User: How can a small helical binder cover exposed nonpolar side chains while also satisfying the backbone groups and charges between them? That is the problem at this site on a bacterial tail assembly chaperone.

The target is: MKKFKIDLTEYNVTVSVNKRNEETNQIDLVTEEIPYPIKINLYQWLRMPGMFKGGVEICDACDLAKTIRDADDDITLDETELKLLTTAMDTLIAQKNDPARGVQALGGEVHEECIRRVFKAEEVR

The starting minibinder is: SEKEIIILQFYINFPFFQKEFDEFYNEIEEALEEGDEEEVEEVWDDFLDFAYRNNPDRLEDYLEIYN

Predicted starting complex, target first:
Amino acid sequence: MKKFKIDLTEYNVTVSVNKRNEETNQIDLVTEEIPYPIKINLYQWLRMPGMFKGGVEICDACDLAKTIRDADDDITLDETELKLLTTAMDTLIAQKNDPARGVQALGGEVHEECIRRVFKAEEVR
Amino acid sequence: SEKEIIILQFYINFPFFQKEFDEFYNEIEEALEEGDEEEVEEVWDDFLDFAYRNNPDRLEDYLEIYN
């Protein structure tokens, strides 16, 4: 049975913030570096209402979410567990943007490394 | 600070609320720079109220995972 290692170690992303410049009284676009909340994001995505339709899948996804929450630097998933995770993320990637309802598909530069760690996870023995 | 980081981590997943998160971030950073601990807690409480009203599940998960 193939196993895959997902790196969960903290990493920084760049976020743009509009900030008041006290000297000019103008609004400047400033960048900040913060740790990406990889564990929280993966945990929540697996547990989203409606993400999975079968009762067994819902239970298995919630169990995987708890394993991710409780992990340290990484986790090792089999093909079935990886499929639960990639299915959840592909569902969010495929969402249609709907600004009127505040819905935005998963994507963009800030999420790229998270997506890469999951979708390009290295097989281990 | 930890509070500033959490505000921006919420923004990453909810960019539609950028204006509100910009305001929380700016107010709390300014209060921290001034050493006004009472103002820091007031802004933080306003942020928590906003987060709870708009995404209570995410706030609960933050509290469970980080605290």

Model: It needs close nonpolar packing with well-placed polar partners. All structures and binding effects here are computed, not measured. Each round makes replacements in the reference, the best binder so far.

User: What do p.Leu8Glu, p.Gln9Arg, p.Glu30Asp and p.Arg58Phe do?

Model: They bring a large predicted loss, with no reliable bound structure. Binder Leu8, in helix 1, lies against target Val17, Glu32 and Ile34, where glutamate may suffer burial and repulsion. No single replacement can be blamed, though.

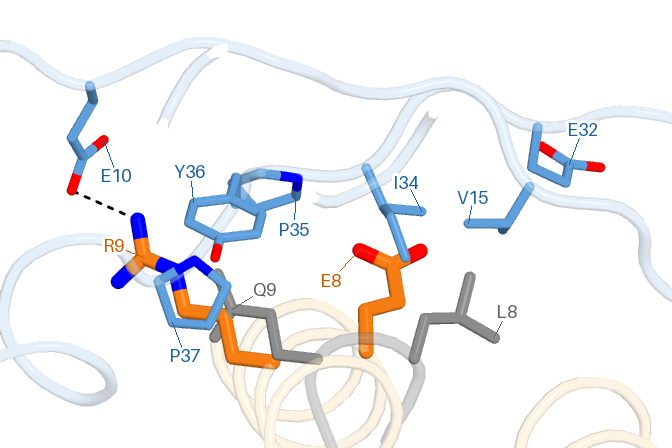
Binder p.Gln9Arg and p.Leu8Glu near target Glu32, Ile34 and Pro35, with old side chains gray, new ones orange and target residues blue. Here and below, any dashes link polar atoms that lie close in one sampled model; the description keeps to bonds found in a majority of the models.

User: And p.Ile5Pro with p.Asn26Ile?

Model: The pair is expected to reduce affinity sharply, and no convincing complex forms. Proline may distort helix 1 where it meets target Pro35, while isoleucine in helix 2 cannot reproduce asparagine's hydrogen bond to the target's Asn18 backbone.

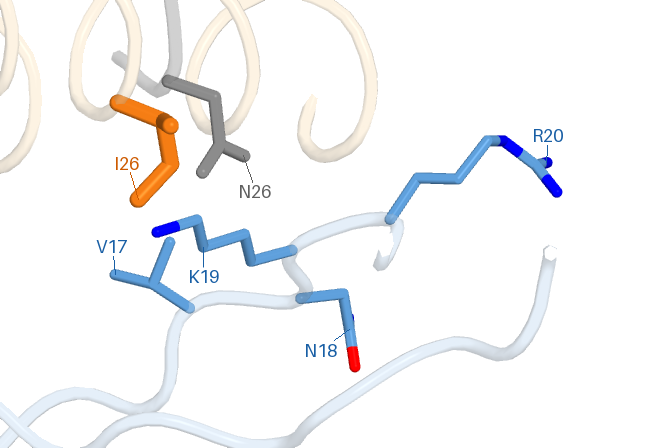
Binder p.Asn26Ile near target Asn18 and Lys19.

User: What about p.Ile12Thr, p.Pro15Tyr, p.Asp22Lys and p.Glu29Arg?

Model: These are computed to be strongly unfavorable, leaving the binder's placement uncertain. Threonine offers less nonpolar surface to target Val15, Ile34, Tyr36 and Val110. Reversing binder Glu29's charge could also turn its salt bridge with target Lys19 into repulsion.

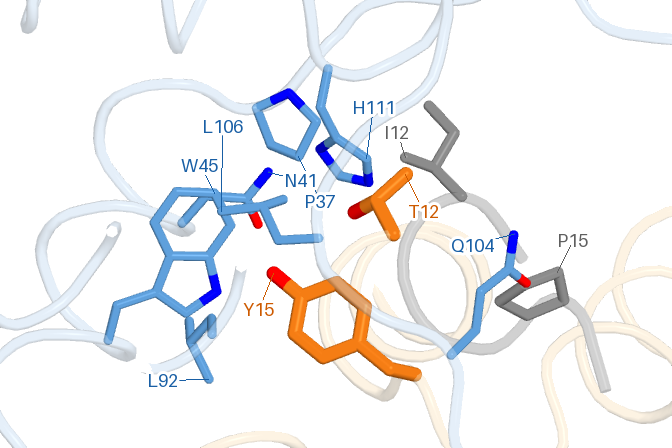
Binder p.Ile12Thr and p.Pro15Tyr near target Pro37, Gln104 and His111.

User: How do p.Ile5Phe, p.Asp22Trp, p.Arg58Gln and p.Asp61Tyr fare?

Model: The variant is far inferior by the score and has no dependable docking. Bulky rings replace the aspartates that hydrogen-bond to target Asn18 and pair with target Arg47, so crowding and lost polar bonds are both plausible causes.

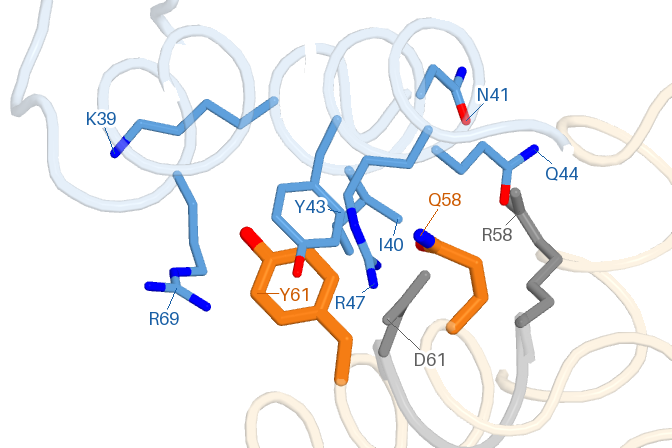
Binder p.Asp61Tyr and p.Arg58Gln near target Asn41, Gln44 and Arg47.

User: Take p.Gln9Leu with p.Arg58His.

Model: That is a predicted loss. Binder Leu9 touches target Ile34 and Pro37 but cannot hydrogen-bond to the Pro35 backbone. In helix 4, binder His58 still touches target Gln44 but gives up arginine's bonds to it and Asn41, perhaps with too little packing in return.

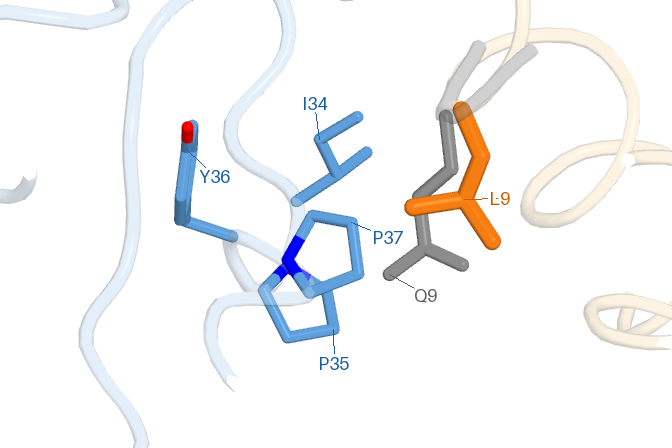
Binder p.Gln9Leu near target Ile34, Pro35 and Pro37.

User: What follows from p.Pro15Ile and p.Arg58Lys?

Model: They are expected to reduce affinity. Binder Lys58 keeps hydrogen bonds to target Asn41 and Gln44, and the binder's loop gains a backbone bond to target Gln104. However, binder Ile12 leaves target Ile34, and binder Asp61 stops hydrogen-bonding to target Gln44. The contacts give no clear explanation.

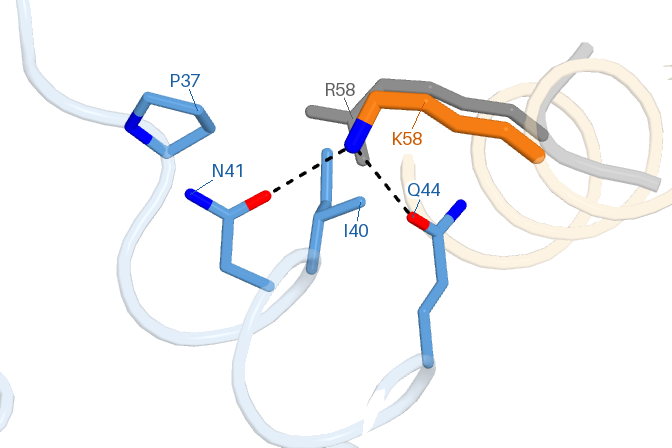
Binder p.Arg58Lys near target Asn41 and Gln44.

User: And p.Tyr11Met, p.Phe16Glu, p.Arg58Phe and p.Ile65Val?

Model: This set is expected to enhance affinity and becomes the reference. Binder Phe58 trades hydrogen bonds for packing against target Ile40 and Gln44, while binder Val65 keeps target Ile40 and exchanges Arg69 for Tyr43. Binder Met11 only grazes the target's strand, and Glu16, in the binder's loop, loses phenylalanine's contacts with target Pro99 and Gly102. Better coverage around target Ile40 may outweigh those losses, but the credit belongs to the set.

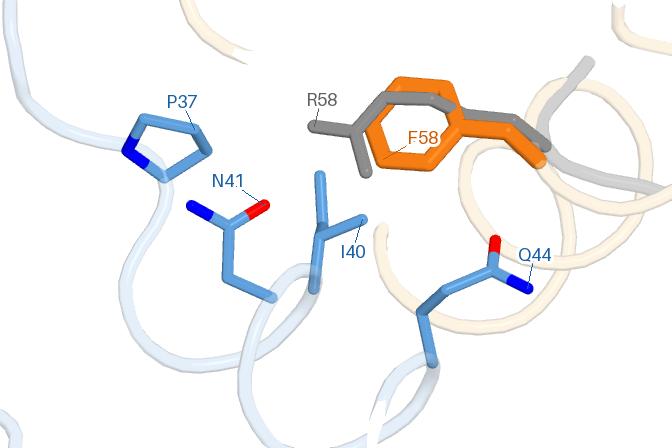
Binder p.Arg58Phe near target Ile40, Asn41 and Gln44.

User: What about p.Leu8Val, p.Asn13Asp, p.Asp22Phe and p.Asp61Ile?

Model: A large predicted loss follows, without a trustworthy complex. Valine shortens a packing side chain, and the other replacements alter or remove polar partners for target Asn41, Asn18 and Arg47. Any could contribute.

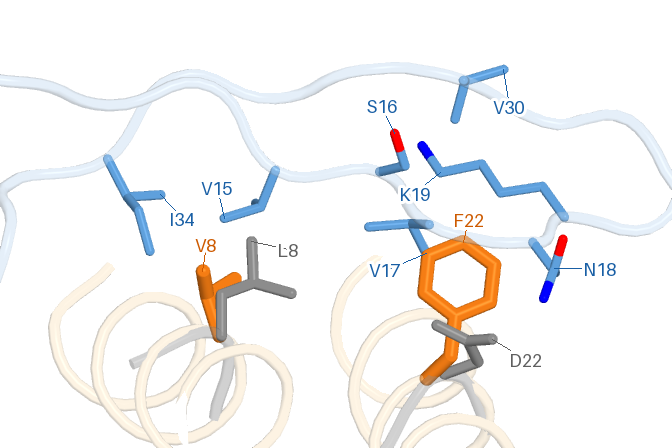
Binder p.Asp22Phe and p.Leu8Val, laid onto the earlier design's pose, near target Val17, Asn18 and Ile34.

User: How about p.Gln18Arg, p.Asp57Pro, p.Glu64Thr and p.Val65Ile?

Model: The combination is inferior by the score. Binder Arg18 preserves a bond to the target's Ser16 backbone, and binder Pro57 is peripheral. Binder positions 64 and 65 both lose target Tyr43, and the salt bridge to target Arg69 disappears, possibly loosening helix 4.

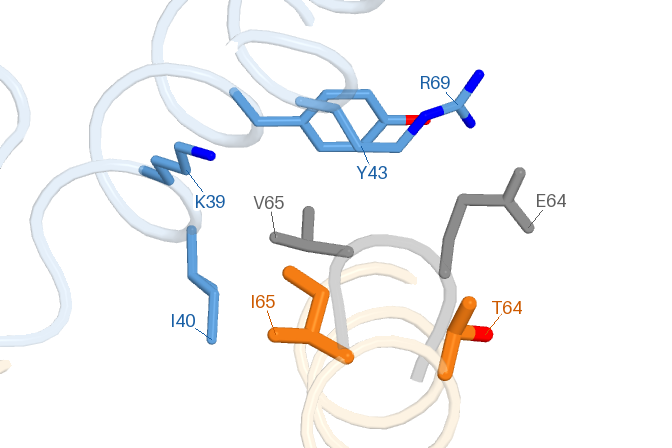
Binder p.Val65Ile and p.Glu64Thr near target Ile40, Tyr43 and Arg69.

User: Consider p.Gln9Met with p.Tyr66His.

Model: They are computed to be unfavorable. Methionine rests against target Pro35 and Pro37 without glutamine's backbone bond, and the smaller histidine scarcely reaches target Ile40. Salt bridges to target Arg47 and Arg69 also vanish, so the cost may be widely spread.

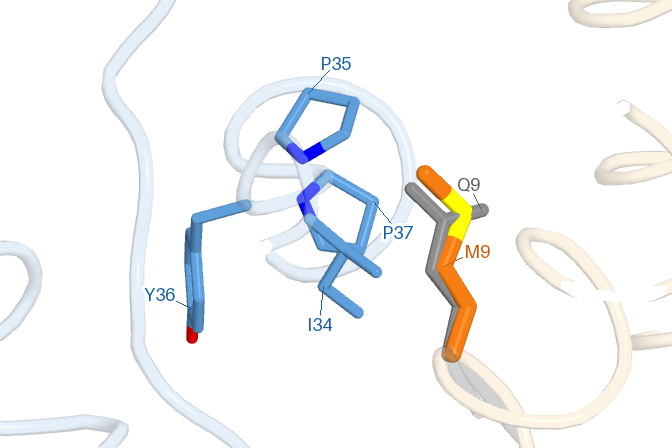
Binder p.Gln9Met near target Pro35 and Pro37.

User: And p.Gln18Met with p.Glu29Ser?

Model: A predicted loss results. Helix 2 gives up its hydrogen bond to the target's Ser16 backbone and its salt bridge to target Lys19. Neither new side chain makes steady contact, suggesting that at least one of those polar links matters.

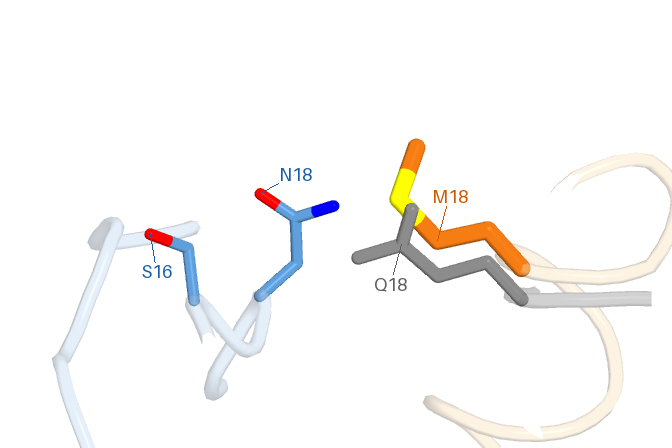
Binder p.Gln18Met near target Ser16 and Asn18.

User: What do p.Ile12His, p.Glu29Thr, p.Asp57Asn and p.Glu64Asp do?

Model: Together they are expected to reduce affinity. Binder His12 loses target Ile34 and puts a polar ring against target Val15 and Val110, probably a poorer match. Binder Asn57 stays peripheral. Binder Asp64 hydrogen-bonds to target Tyr43, but the salt bridges to target Lys19 and Arg69 are gone.

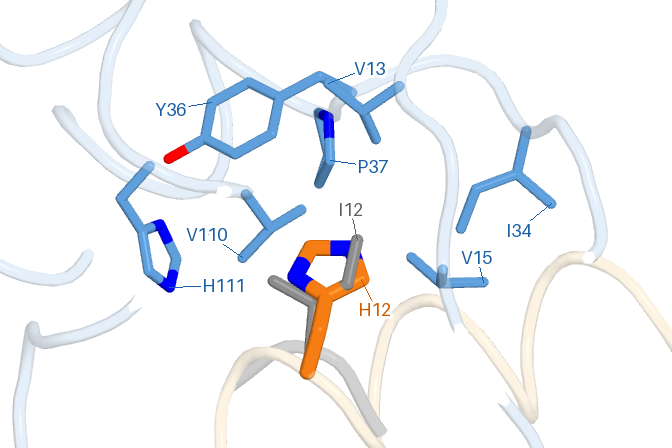
Binder p.Ile12His near target Val15, Ile34, Tyr36 and Val110.

User: What about p.Gln9Leu, p.Asp61Ser, p.Tyr62Phe and p.Glu64Asp?

Model: Predicted affinity is about unchanged, and the reference stays. The bond to the target's Pro35 backbone and the salt bridges to target Arg47 and Arg69 disappear. New contacts may compensate: binder Leu9 reaches target Ile34, binder Phe62 adds target Pro37, and binder Ser61 touches target Ile40 and hydrogen-bonds to Gln44.

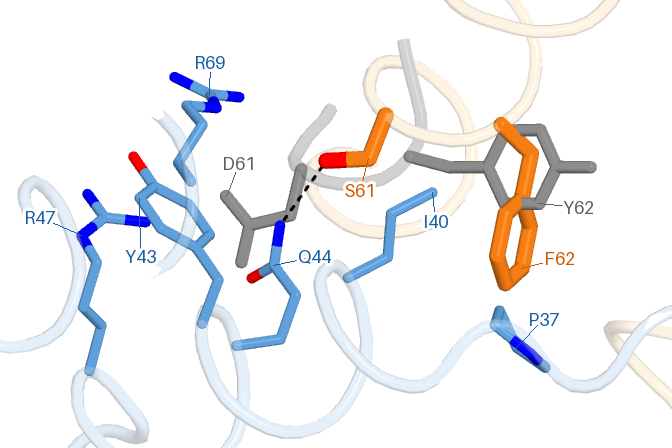
Binder p.Asp61Ser and p.Tyr62Phe near target Pro37, Ile40 and Gln44.

User: And p.Ile5Thr, p.Glu30Arg, p.Glu64Pro and p.Tyr66Lys?

Model: This variant is inferior by the score. Binder Thr5 keeps its contacts, and binder Arg30 turns repulsion from target Glu22 into a salt bridge. But binder positions 58, 65 and 66 all lose target Ile40, and position 64 disengages. Proline may be disturbing helix 4.

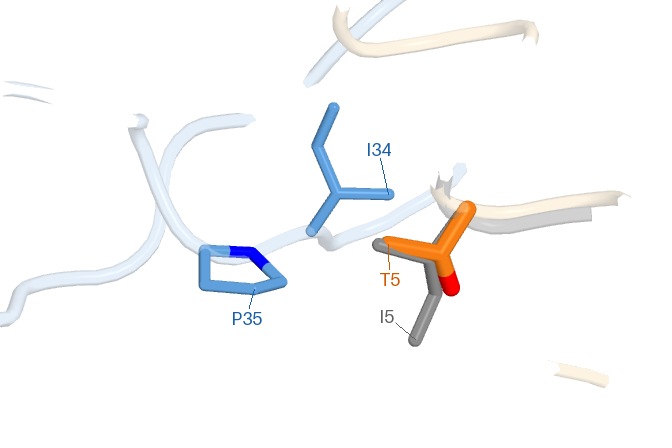
Binder p.Ile5Thr near target Ile34 and Pro35.

User: How do p.Glu64Arg and p.Tyr66Phe compare?

Model: They are computed to be roughly neutral and are not kept. Binder Arg64 loses target Tyr43 and the Arg69 salt bridge. Binder Phe66 spreads from target Ile40 onto Lys39, Tyr43 and Arg69, perhaps offsetting that.

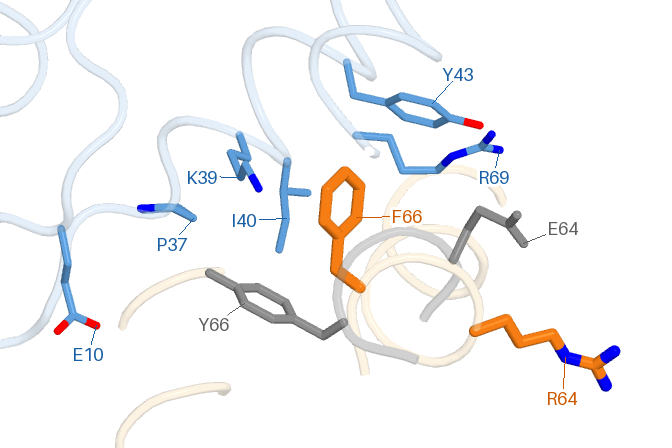
Binder p.Tyr66Phe and p.Glu64Arg near target Ile40, Tyr43 and Arg69.

User: What about p.Leu32Glu with p.Tyr62Phe?

Model: The pair gives a predicted gain and becomes the reference. Binder position 32, in helix 2, has no steady target contact either way. Binder Phe62 sheds a hydroxyl and stays against target Ile40, while binder Val65 gains target Lys39 and binder Tyr66 leaves Ile40. A less polar ring may suit this patch, but these small shifts do not clearly explain the gain.

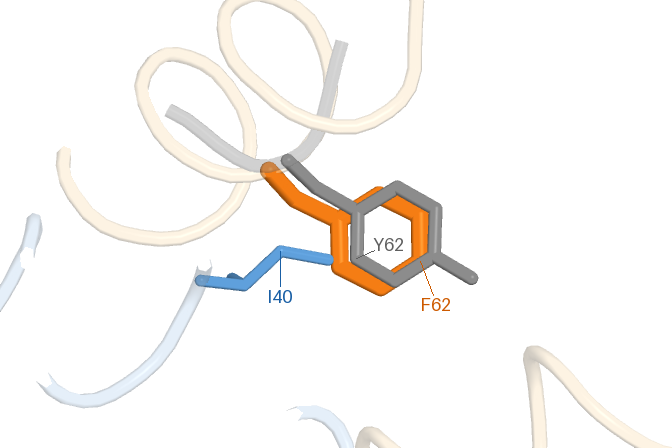
Binder p.Tyr62Phe beside target Ile40.

User: Which design is best overall?

Model: This reference, far superior to the start by the score, with a confidently modelled interface. It carries p.Tyr11Met, p.Phe16Glu, p.Leu32Glu, p.Arg58Phe, p.Tyr62Phe and p.Ile65Val.

Its sequence is: SEKEIIILQFMINFPEFQKEFDEFYNEIEEAEEEGDEEEVEEVWDDFLDFAYRNNPDFLEDFLEVYN

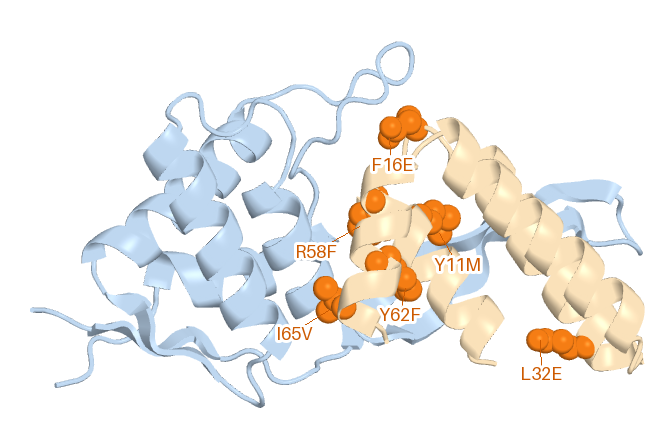
The whole final complex, with the target pale blue, the binder pale orange and side chains that differ from the start as orange spheres.

User: What does this target want from a binder?

Model: The predictions favor nonpolar packing in two places, though grouped replacements leave individual roles uncertain. Binder Ile5, Leu8 and Ile12 cover the patch around target Val15, Ile34 and Pro35. Binder Phe58, Phe62 and Val65 surround target Ile40.

They also favor polar partners nearby: binder Gln9, Gln18, Asp22 and Asn26 for the target's backbone, Asn13 for target Asn41, and Glu29 for target Lys19. Binder Asp61 and Glu64 pair with target Arg47 and Arg69, but seem replaceable when packing grows elsewhere.

The predictions argue against prolines in the contacting helices, polar side chains at binder positions 8 and 12, bulky rings at 22, and giving up the negative charge at 29.